Researcher: The target is an ASCH domain-containing protein from an unclassified Luteimonas.

Target sequence: MIPTLEFDNPIFHPGRNTTIRRGDRWHPVPQVRLRLRDGSLSPPTALETALKKFSDLSQSDIAFEHDPKCRSLAGLLREMQRIYPGFDPGEDITVCHFNV

Starting nanobody, numbered sequentially: QVKLQQSGGGLVQPGGSLRLSCAASESIEVVDNLGWYRQAPGNQRELVATIDSKRRTNYADSVKGRFTISRDNAKNTVYLQMNNLEPGDTAVYYCNLGREVARSPERHYWGQGTQVTVSS

Predicted structure:
């Protein structure tokens, strides 16, 4: 069964999208189904993953983040810390890329 | 969204064994927060065991060496093997799945509960 990648606000731009996920659970996952805004699931969608420390992220890693607030390193860190109390920039995260 | 269907409880004598099952309606492959809790009458729900997506496990001290959590991602099922059961293990057992959602706190789904009764 192909895993479901879920978003609070599943609004995607055409082409490459990125989401940053805490830990290593998504690496490596070669395909996902996206939970769409209407509650339905996308067709199988290829997922490109890379495991990094948050502190090792570059701007190019997050340039296509689906959430505009997370397209800067400062904005992304703020969101990670909001969601995960105690999130440390030295933690592992997974950079996930997909195309829509 | 995620439905958790439990099975496998019942009445057993001290020293006996039971295996609990919890089947999920969606893939558990990437789920890191998957586990078993229990609640005896008059008590708070307490953690029994967890298993992450890499099959790393953690157990409450009261069950270490007697209980084993495992997962079968192909069947989307988590198990709790309970051996050498004691009367103190009598409780309703619940499976729990924490679903990651971007930009939101983890969503938690609970199974319906399975009674385990250890009595002579």
């Amino acid at each position: 069964m192909i895993p479901t990648l879920e978003f609070d606000n599943p609004i995607f731009h055409p082409g490459r999208n990125t989401t940053i996920r805490r830990g290593d659970r998504w690496h490596p996952v070669p395909q996902v189904r996206l939970r769409l805004r209407d509650g339905s699931l996308s067709p199988p969608t290829a997922l490109e993953t890379a495991l990094k420390k948050f502190s090792d992220l570059s701007q190019s890693d997050i340039a296509f983040e689906h959430d505009p607030k997370c397209r800067s390193l400062a904005g992304l860190l703020r969101e990670m810390q909001r969601i995960y109390p105690g999130f440390d920039p030295g933690e592992d995260i997974t950079v996930c890329h997909f195309n829509v | 969204q995620v439905k958790l269907q439990q099975s496998g409880g019942g009445l057993v004598q001290p020293g006996g064994s039971l295996r609990l099952s919890c089947a999920a309606s969606e893939s558990i492959e990437v789920v890191d927060n998957l586990g078993w809790y229990r609640q005896a009458p008059g008590n708070q729900r307490e953690l029994v065991a967890t298993i992450d997506s890499k099959r790393r496990t953690n157990y409450a001290d009261s069950v270490k060496g007697r209980f084993t959590i495992s997962r079968d991602n192909a069947k989307n099922t988590v198990y709790l093997q309970m051996n050498n059961l004691e009367p103190g293990d009598t409780a309703v057992y619940y499976c729990n799945l924490g679903r990651e959602v971007a930009r939101s706190p983890e969503r938690h789904y609970w199974g319906q509960g399975t009674q385990v009764t250890v009595s002579s």

Modeller: Every structure and binding outcome here is predicted by computation, and none is measured.

Researcher: What happens to the nanobody with p.Glu26Ser and p.Lys54Tyr?

Modeller: The variant is predicted to bind worse. Serine gives up the salt bridge from Glu26, in CDR1, to the target's Arg35, while Lys54 in CDR2 only grazes the target's Asp24 to begin with. Losing the charge pair may matter, but no reliable pose emerges to show it. The starting design stays.

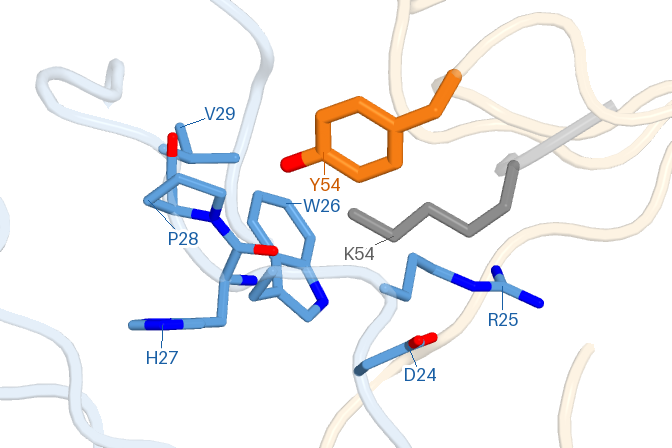
The p.Lys54Tyr site near Asp24 and His27, with the old side chain gray, the new one orange and target residues blue. These views use one predicted model apiece and draw its polar contacts as dashes; the text goes by what most predictions agree on, which may be fewer bonds.

Researcher: And p.Glu100Trp with p.Arg103Glu, both in CDR3?

Modeller: That is a predicted loss, with no dependable pose. Glu100 forms salt bridges with the target's Arg21 and Arg25 and hydrogen-bonds to its Trp26 and Tyr84, while Arg103 pairs with its Asp67. A bulky, neutral tryptophan and a reversed charge probably suit neither site.

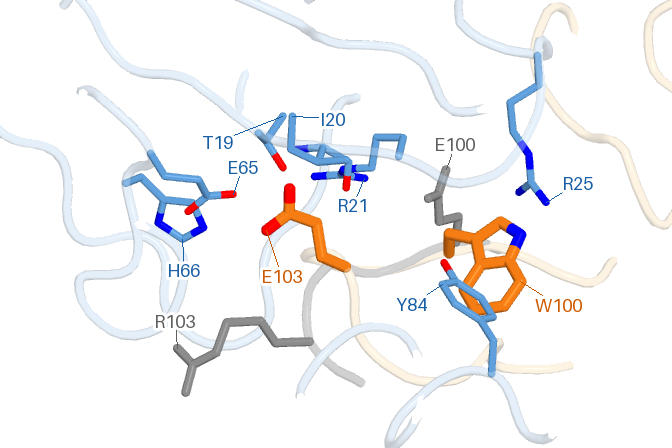
The p.Glu100Trp and p.Arg103Glu variant laid onto the earlier pose, with the target's Arg21, Arg25, Glu65 and Tyr84.

Researcher: What about p.Glu29Ala, p.Ala102Gln and p.Arg103Glu?

Modeller: The predicted effect is negative, and the binding geometry is uncertain. Glu29 in CDR1 hardly reaches the target, but Ala102 lies against the target's Phe7 and bonds backbone to backbone with its Glu6 and Asp8. Glutamine could crowd that spot, or Glu103 could repel the target's Asp67.

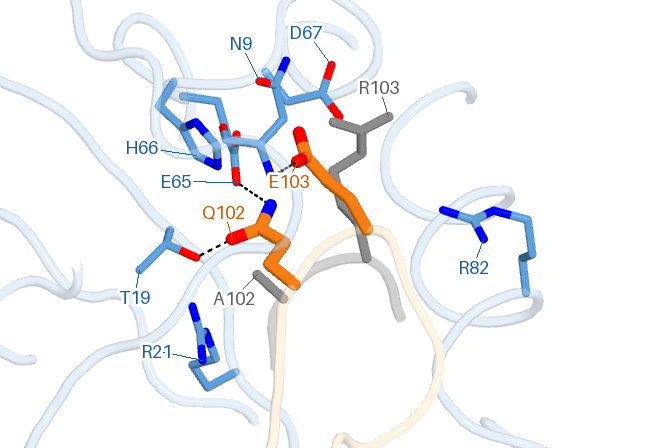
The p.Ala102Gln and p.Arg103Glu sites with the target's Thr19, Arg21, Asp67 and Arg82.

Researcher: Suppose we take p.Arg56Gly and p.Ala102Asp.

Modeller: This variant is predicted to bind better and becomes the best design so far. Position 56 in CDR2 has no stable contact either way. Asp102 stays against the target's Phe7 and hydrogen-bonds to its Asp8 backbone and His66. A short polar side chain seems to fit here, although the mutations are not separated and other contacts change, including the loss of a salt bridge from the binder's Asp32 to the target's Arg25.

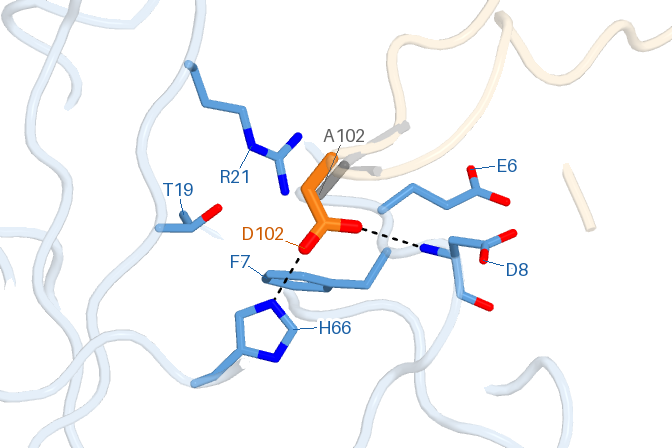
The p.Ala102Asp site with the target's Phe7, Asp8, Arg21 and His66.

Researcher: From there, what do p.Ser104Arg and p.Tyr109Phe do?

Modeller: They bring a large predicted loss. In CDR3, Ser104 hydrogen-bonds to the target's Asp8, and Tyr109 to its Glu6. Phenylalanine lacks the hydroxyl, and arginine may be too long for serine's place despite its complementary charge. Without a trustworthy pose, both explanations are tentative.

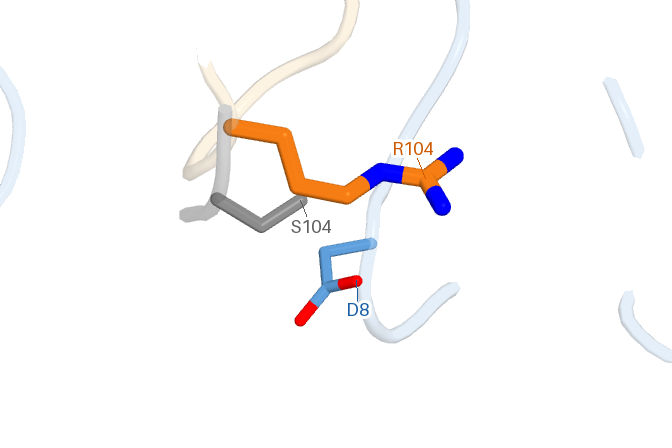
The p.Ser104Arg site beside the target's Asp8.

Researcher: How does p.Glu26Arg fare with p.Arg103Glu?

Modeller: It is predicted to be strongly deleterious, with no convincing pose. In the best design so far, Glu26 pairs with the target's Arg35, and Arg103 with its Asp67 and Glu79. Both reversals would turn these attractions into repulsions.

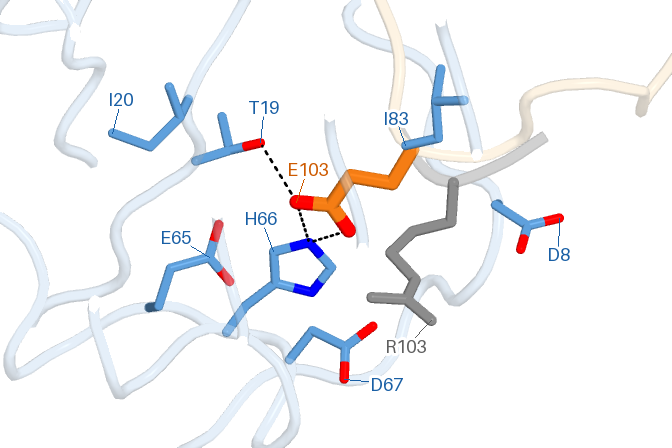
The p.Arg103Glu site with the target's Asp8, Glu65, Asp67 and Ile83.

Researcher: And p.Glu100Lys, p.Arg103Gly and p.Tyr109His together?

Modeller: Predicted binding is far worse, and the pose is unresolved. Lysine would put a positive charge where Glu100 meets the target's Arg25. Glycine removes Arg103's salt bridges and loosens the loop, and histidine may not reach the target's Glu6 as tyrosine does. Any of these could contribute.

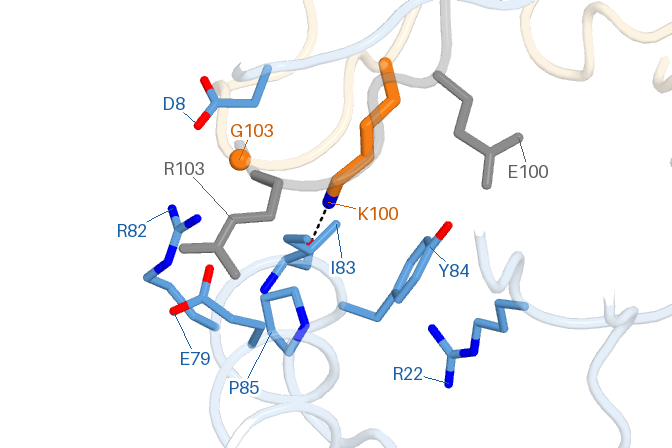
The p.Glu100Lys and p.Arg103Gly sites with the target's Arg22, Glu79, Arg82 and Tyr84.

Researcher: In CDR1, what comes of p.Ser27Thr with p.Asp32Met?

Modeller: A predicted loss. Ser27 rests on the target's Met1 and Pro3, whereas threonine keeps only Met1. Met32 drops the contact that aspartate makes with the target's Arg25. The binder also shifts, bringing its Glu29 onto the target's Thr4 while its Glu26 loses Arg35, apparently a poor exchange.

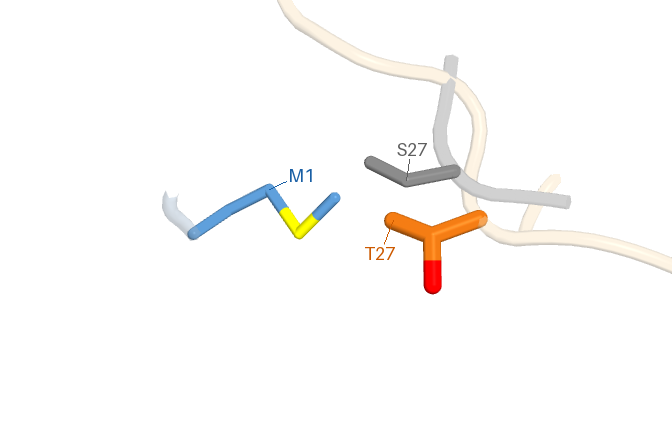
The p.Ser27Thr site by the target's Met1, with the old binder laid onto the new pose.

Researcher: What about p.Asp32Tyr and p.Tyr109Phe?

Modeller: The predicted effect is strongly negative. Tyr32 still lies against the target's Arg25 but offers it no negative charge, and Phe109 loses the hydrogen bond to the target's Glu6. Both variants containing Phe109 fare badly, which suggests the hydroxyl is useful, though neither isolates it.

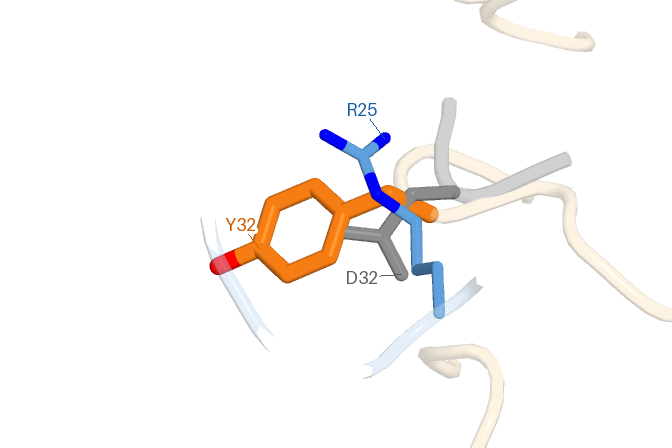
The p.Asp32Tyr site next to the target's Arg25.

Researcher: How about p.Val30Ser, p.Arg99Gln and p.Glu100Asp?

Modeller: Together they give a large predicted gain, making this the best design so far. Ser30 in CDR1 keeps valine's contact with the target's Trp26 but lets go of Pro3 and the Arg25 backbone. Gln99 in CDR3 still touches the target's Glu6, giving up a salt bridge but also removing a positive charge from beside its Arg35. Asp100 now pairs with the target's Arg21 in place of Arg25 and keeps the hydrogen bond to Trp26. Less repulsion and a better-placed acid are plausible reasons, but no single mutation can take the credit.

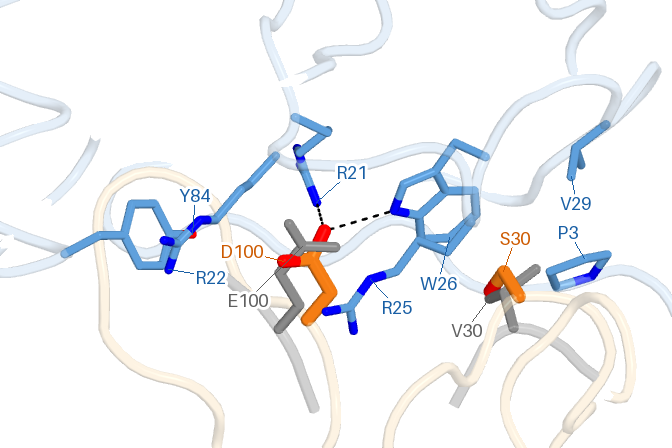
The p.Val30Ser and p.Glu100Asp sites with the target's Pro3, Arg21, Arg25 and Trp26.

Researcher: On that background, what do p.Val101Phe and p.Arg107Leu do?

Modeller: The variant is predicted to bind much worse and has no reliable pose. In CDR3, Val101 nestles against the target's Glu6, Phe7 and Asp8, where an aromatic ring may not fit. Leucine also cannot replace the salt bridge from Arg107 to the target's Glu6.

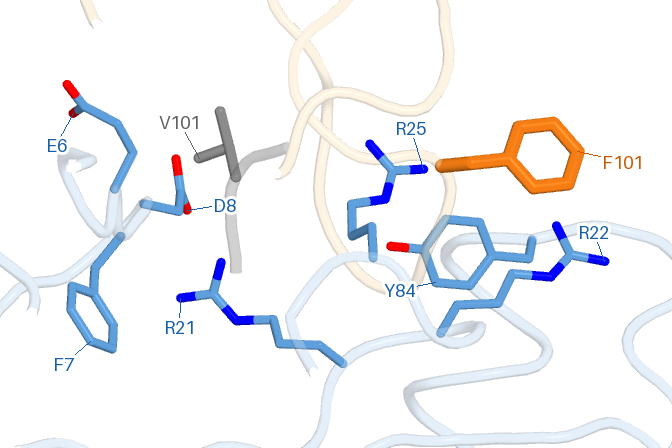
The p.Val101Phe site, laid onto the earlier pose, with the target's Glu6, Phe7 and Asp8.

Researcher: And p.Asp100His with p.Glu106Tyr?

Modeller: That is a large predicted loss, with the pose left in doubt. These CDR3 acids pair with the target's arginines, Asp100 with Arg21 and Glu106 with Arg25. Rings can stack on arginine, but here they seem poor substitutes for negative charge.

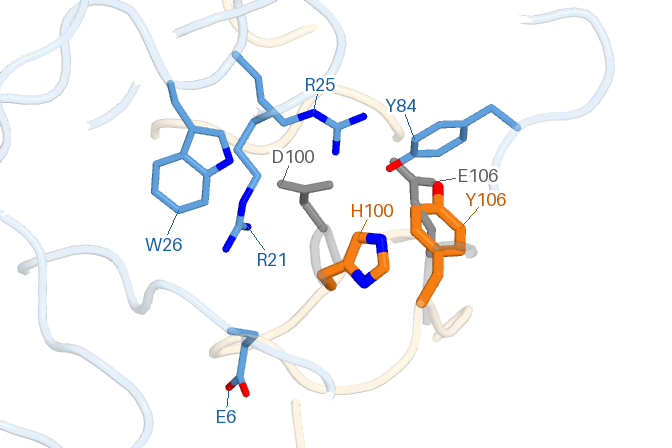
The p.Asp100His and p.Glu106Tyr variant laid onto the earlier pose, with the target's Arg21, Arg25 and Trp26.

Researcher: What follows from p.Asp32Gln and p.Gln99Lys?

Modeller: They are predicted to be highly deleterious. Gln32 still touches the target's Arg25 and no longer sets an acid near its Asp24. Lys99 gains a salt bridge with the target's Glu6 but, like the original arginine, sits near its Arg35. That repulsion or the missing acid beside Arg25 may outweigh the new bridge.

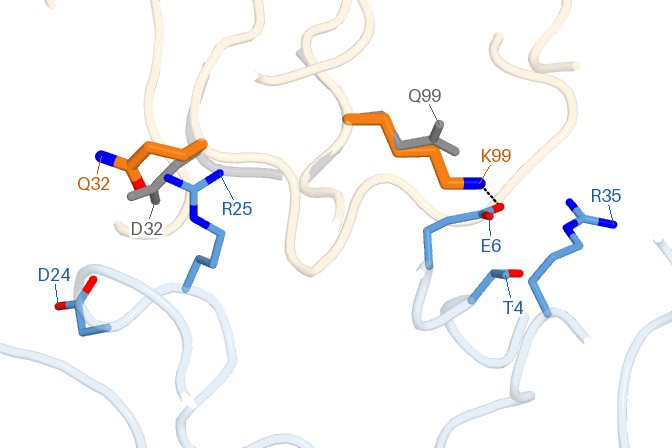
The p.Asp32Gln and p.Gln99Lys sites with the target's Glu6, Asp24, Arg25 and Arg35.

Researcher: What about p.Ser30Gln, p.Lys54Asn and p.Val101Asn?

Modeller: Predicted binding falls sharply, and no clear pose is found. Ser30 touches the target's Trp26, and Lys54 now hydrogen-bonds to the backbone of its Asp24 and His27. Glutamine needs more room than serine, asparagine lacks lysine's reach, and Asn101 puts a polar group against the target's Phe7. Their shares cannot be separated.

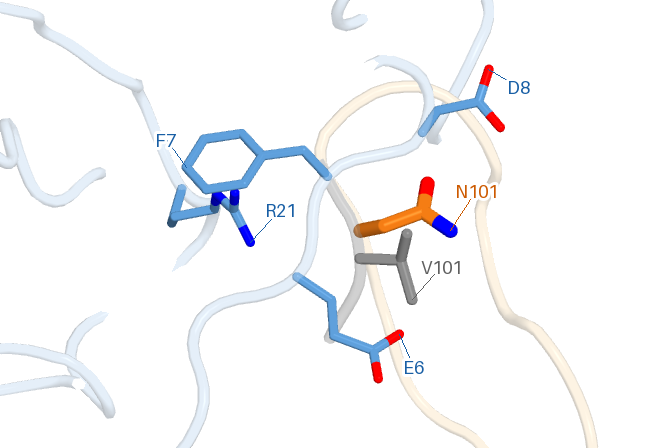
The p.Val101Asn site with the target's Glu6, Phe7, Asp8 and Arg21.

Researcher: And p.Asp102Arg with p.Arg103Lys?

Modeller: The predicted effect is very negative, with no dependable pose. Asp102 now pairs with the target's Arg21 and hydrogen-bonds to its Thr19 and His66, so arginine would bring bulk and an opposing force to that site. Arg103 here lies on the target's Cys70 and Ile83. Lysine is the milder change, but it may matter too.

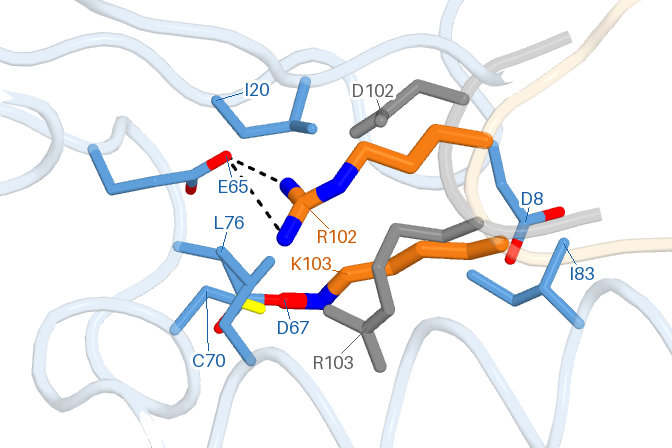
The p.Asp102Arg and p.Arg103Lys sites with the target's Asp8, Glu65, Cys70 and Ile83.

Researcher: In CDR2, how do p.Gly56Arg and p.Asn58Lys fare?

Modeller: They are predicted to be beneficial, and the variant becomes the best design so far. The restored Arg56 forms a salt bridge with the target's Asp24, which it does not hold in the starting design. Position 58 has no lasting contact with either side chain. The bridge is the likelier explanation, though added positive charge at 58 could help.

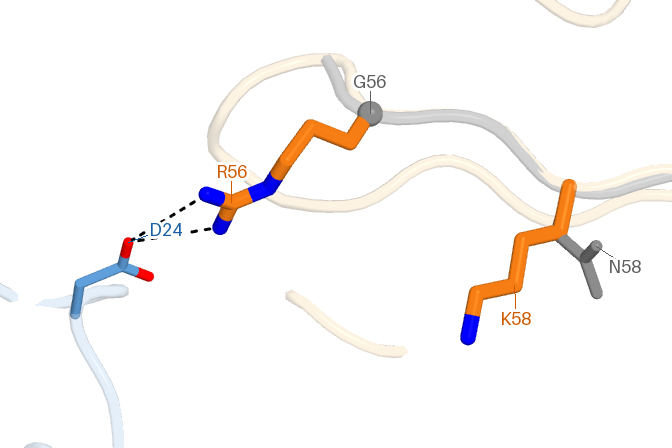
The p.Gly56Arg and p.Asn58Lys sites with the target's Asp24.

Researcher: Building on that, what about p.Ser30Arg and p.Glu106Pro?

Modeller: The result is a large predicted loss. Arg30 reaches beyond the target's Trp26 to Pro3, Val29 and the Arg25 backbone. However, Pro106 gives up the salt bridge with Arg25 and may distort CDR3, and the binder's Lys54 loses its bond to the target's Asp24 backbone. The extra contacts, including one from the binder's Asp100 to Arg25, apparently do not compensate.

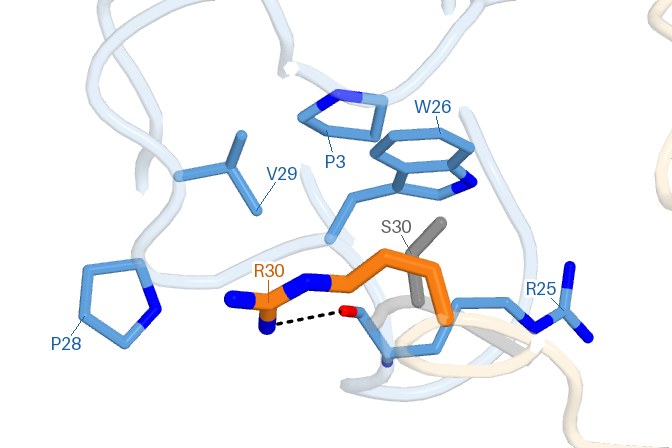
The p.Ser30Arg site with the target's Pro3, Arg25, Trp26 and Val29.

Researcher: And p.Asp32Gln with p.Lys54Glu?

Modeller: This variant is predicted to bind far worse. Gln32 spreads across the target's Pro3, Arg25 and Trp26 but loses the salt bridge that Asp32 now has with Arg25. Glu54 abandons lysine's bonds to the target's Asp24 and His27 backbone, perhaps repelled by Asp24. The pose shifts, and the binder's Glu26 parts from the target's Arg35.

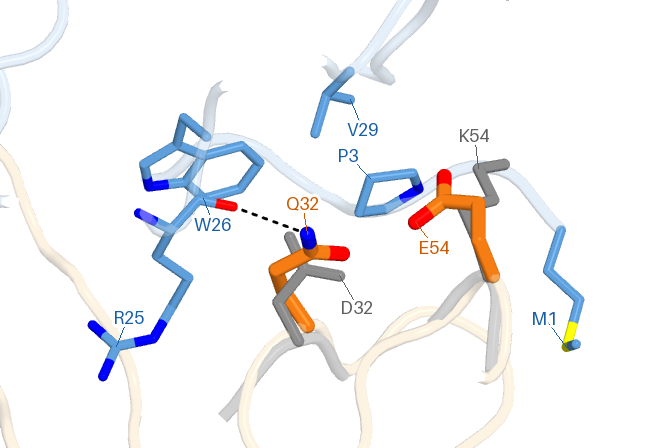
The p.Asp32Gln and p.Lys54Glu sites with the target's Met1, Pro3, Arg25 and Trp26, with the old binder laid onto the new pose.

Researcher: Which design comes out best overall?

Modeller: The one carrying p.Val30Ser, p.Asn58Lys, p.Arg99Gln, p.Glu100Asp and p.Ala102Asp, with Arg56 back in place. It is predicted to bind far better than the start, with a confidently modelled interface.

Final sequence: QVKLQQSGGGLVQPGGSLRLSCAASESIESVDNLGWYRQAPGNQRELVATIDSKRRTKYADSVKGRFTISRDNAKNTVYLQMNNLEPGDTAVYYCNLGQDVDRSPERHYWGQGTQVTVSS

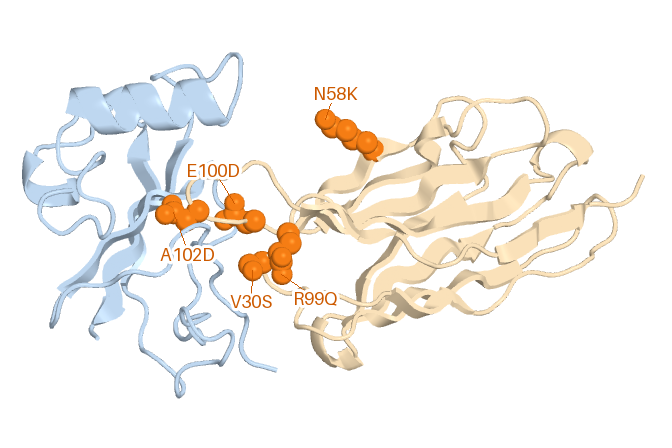
The whole final complex, with the target pale blue, the binder pale orange and side chains that differ from the start as orange spheres.

Researcher: So what does this target want from a binder?

Modeller: The predictions favor a CDR3 that lies along the target's Glu6, Phe7 and Asp8, with compact, nonpolar Val101, small Ser104 and backbone bonds from Asp102. They favor acids facing the target's arginines: Asp100 and Asp102 for Arg21, Asp32 and Glu106 for Arg25, and Glu26 for Arg35. The target's Asp24 suits the binder's Lys54 and Arg56, and its Glu6 suits Arg107, with neutral Gln99 alongside. Small Ser30 against the target's Trp26, Arg103 and the Tyr109 hydroxyl also look worth keeping.

They disfavor reversing or removing those charges, adding bulk at binder positions 100 to 102 or 104, and placing a positive charge at 99, near the target's Arg35. Since every variant combines mutations, each preference is an inference, but matched charges and a close fit appear to count for more than extra contact.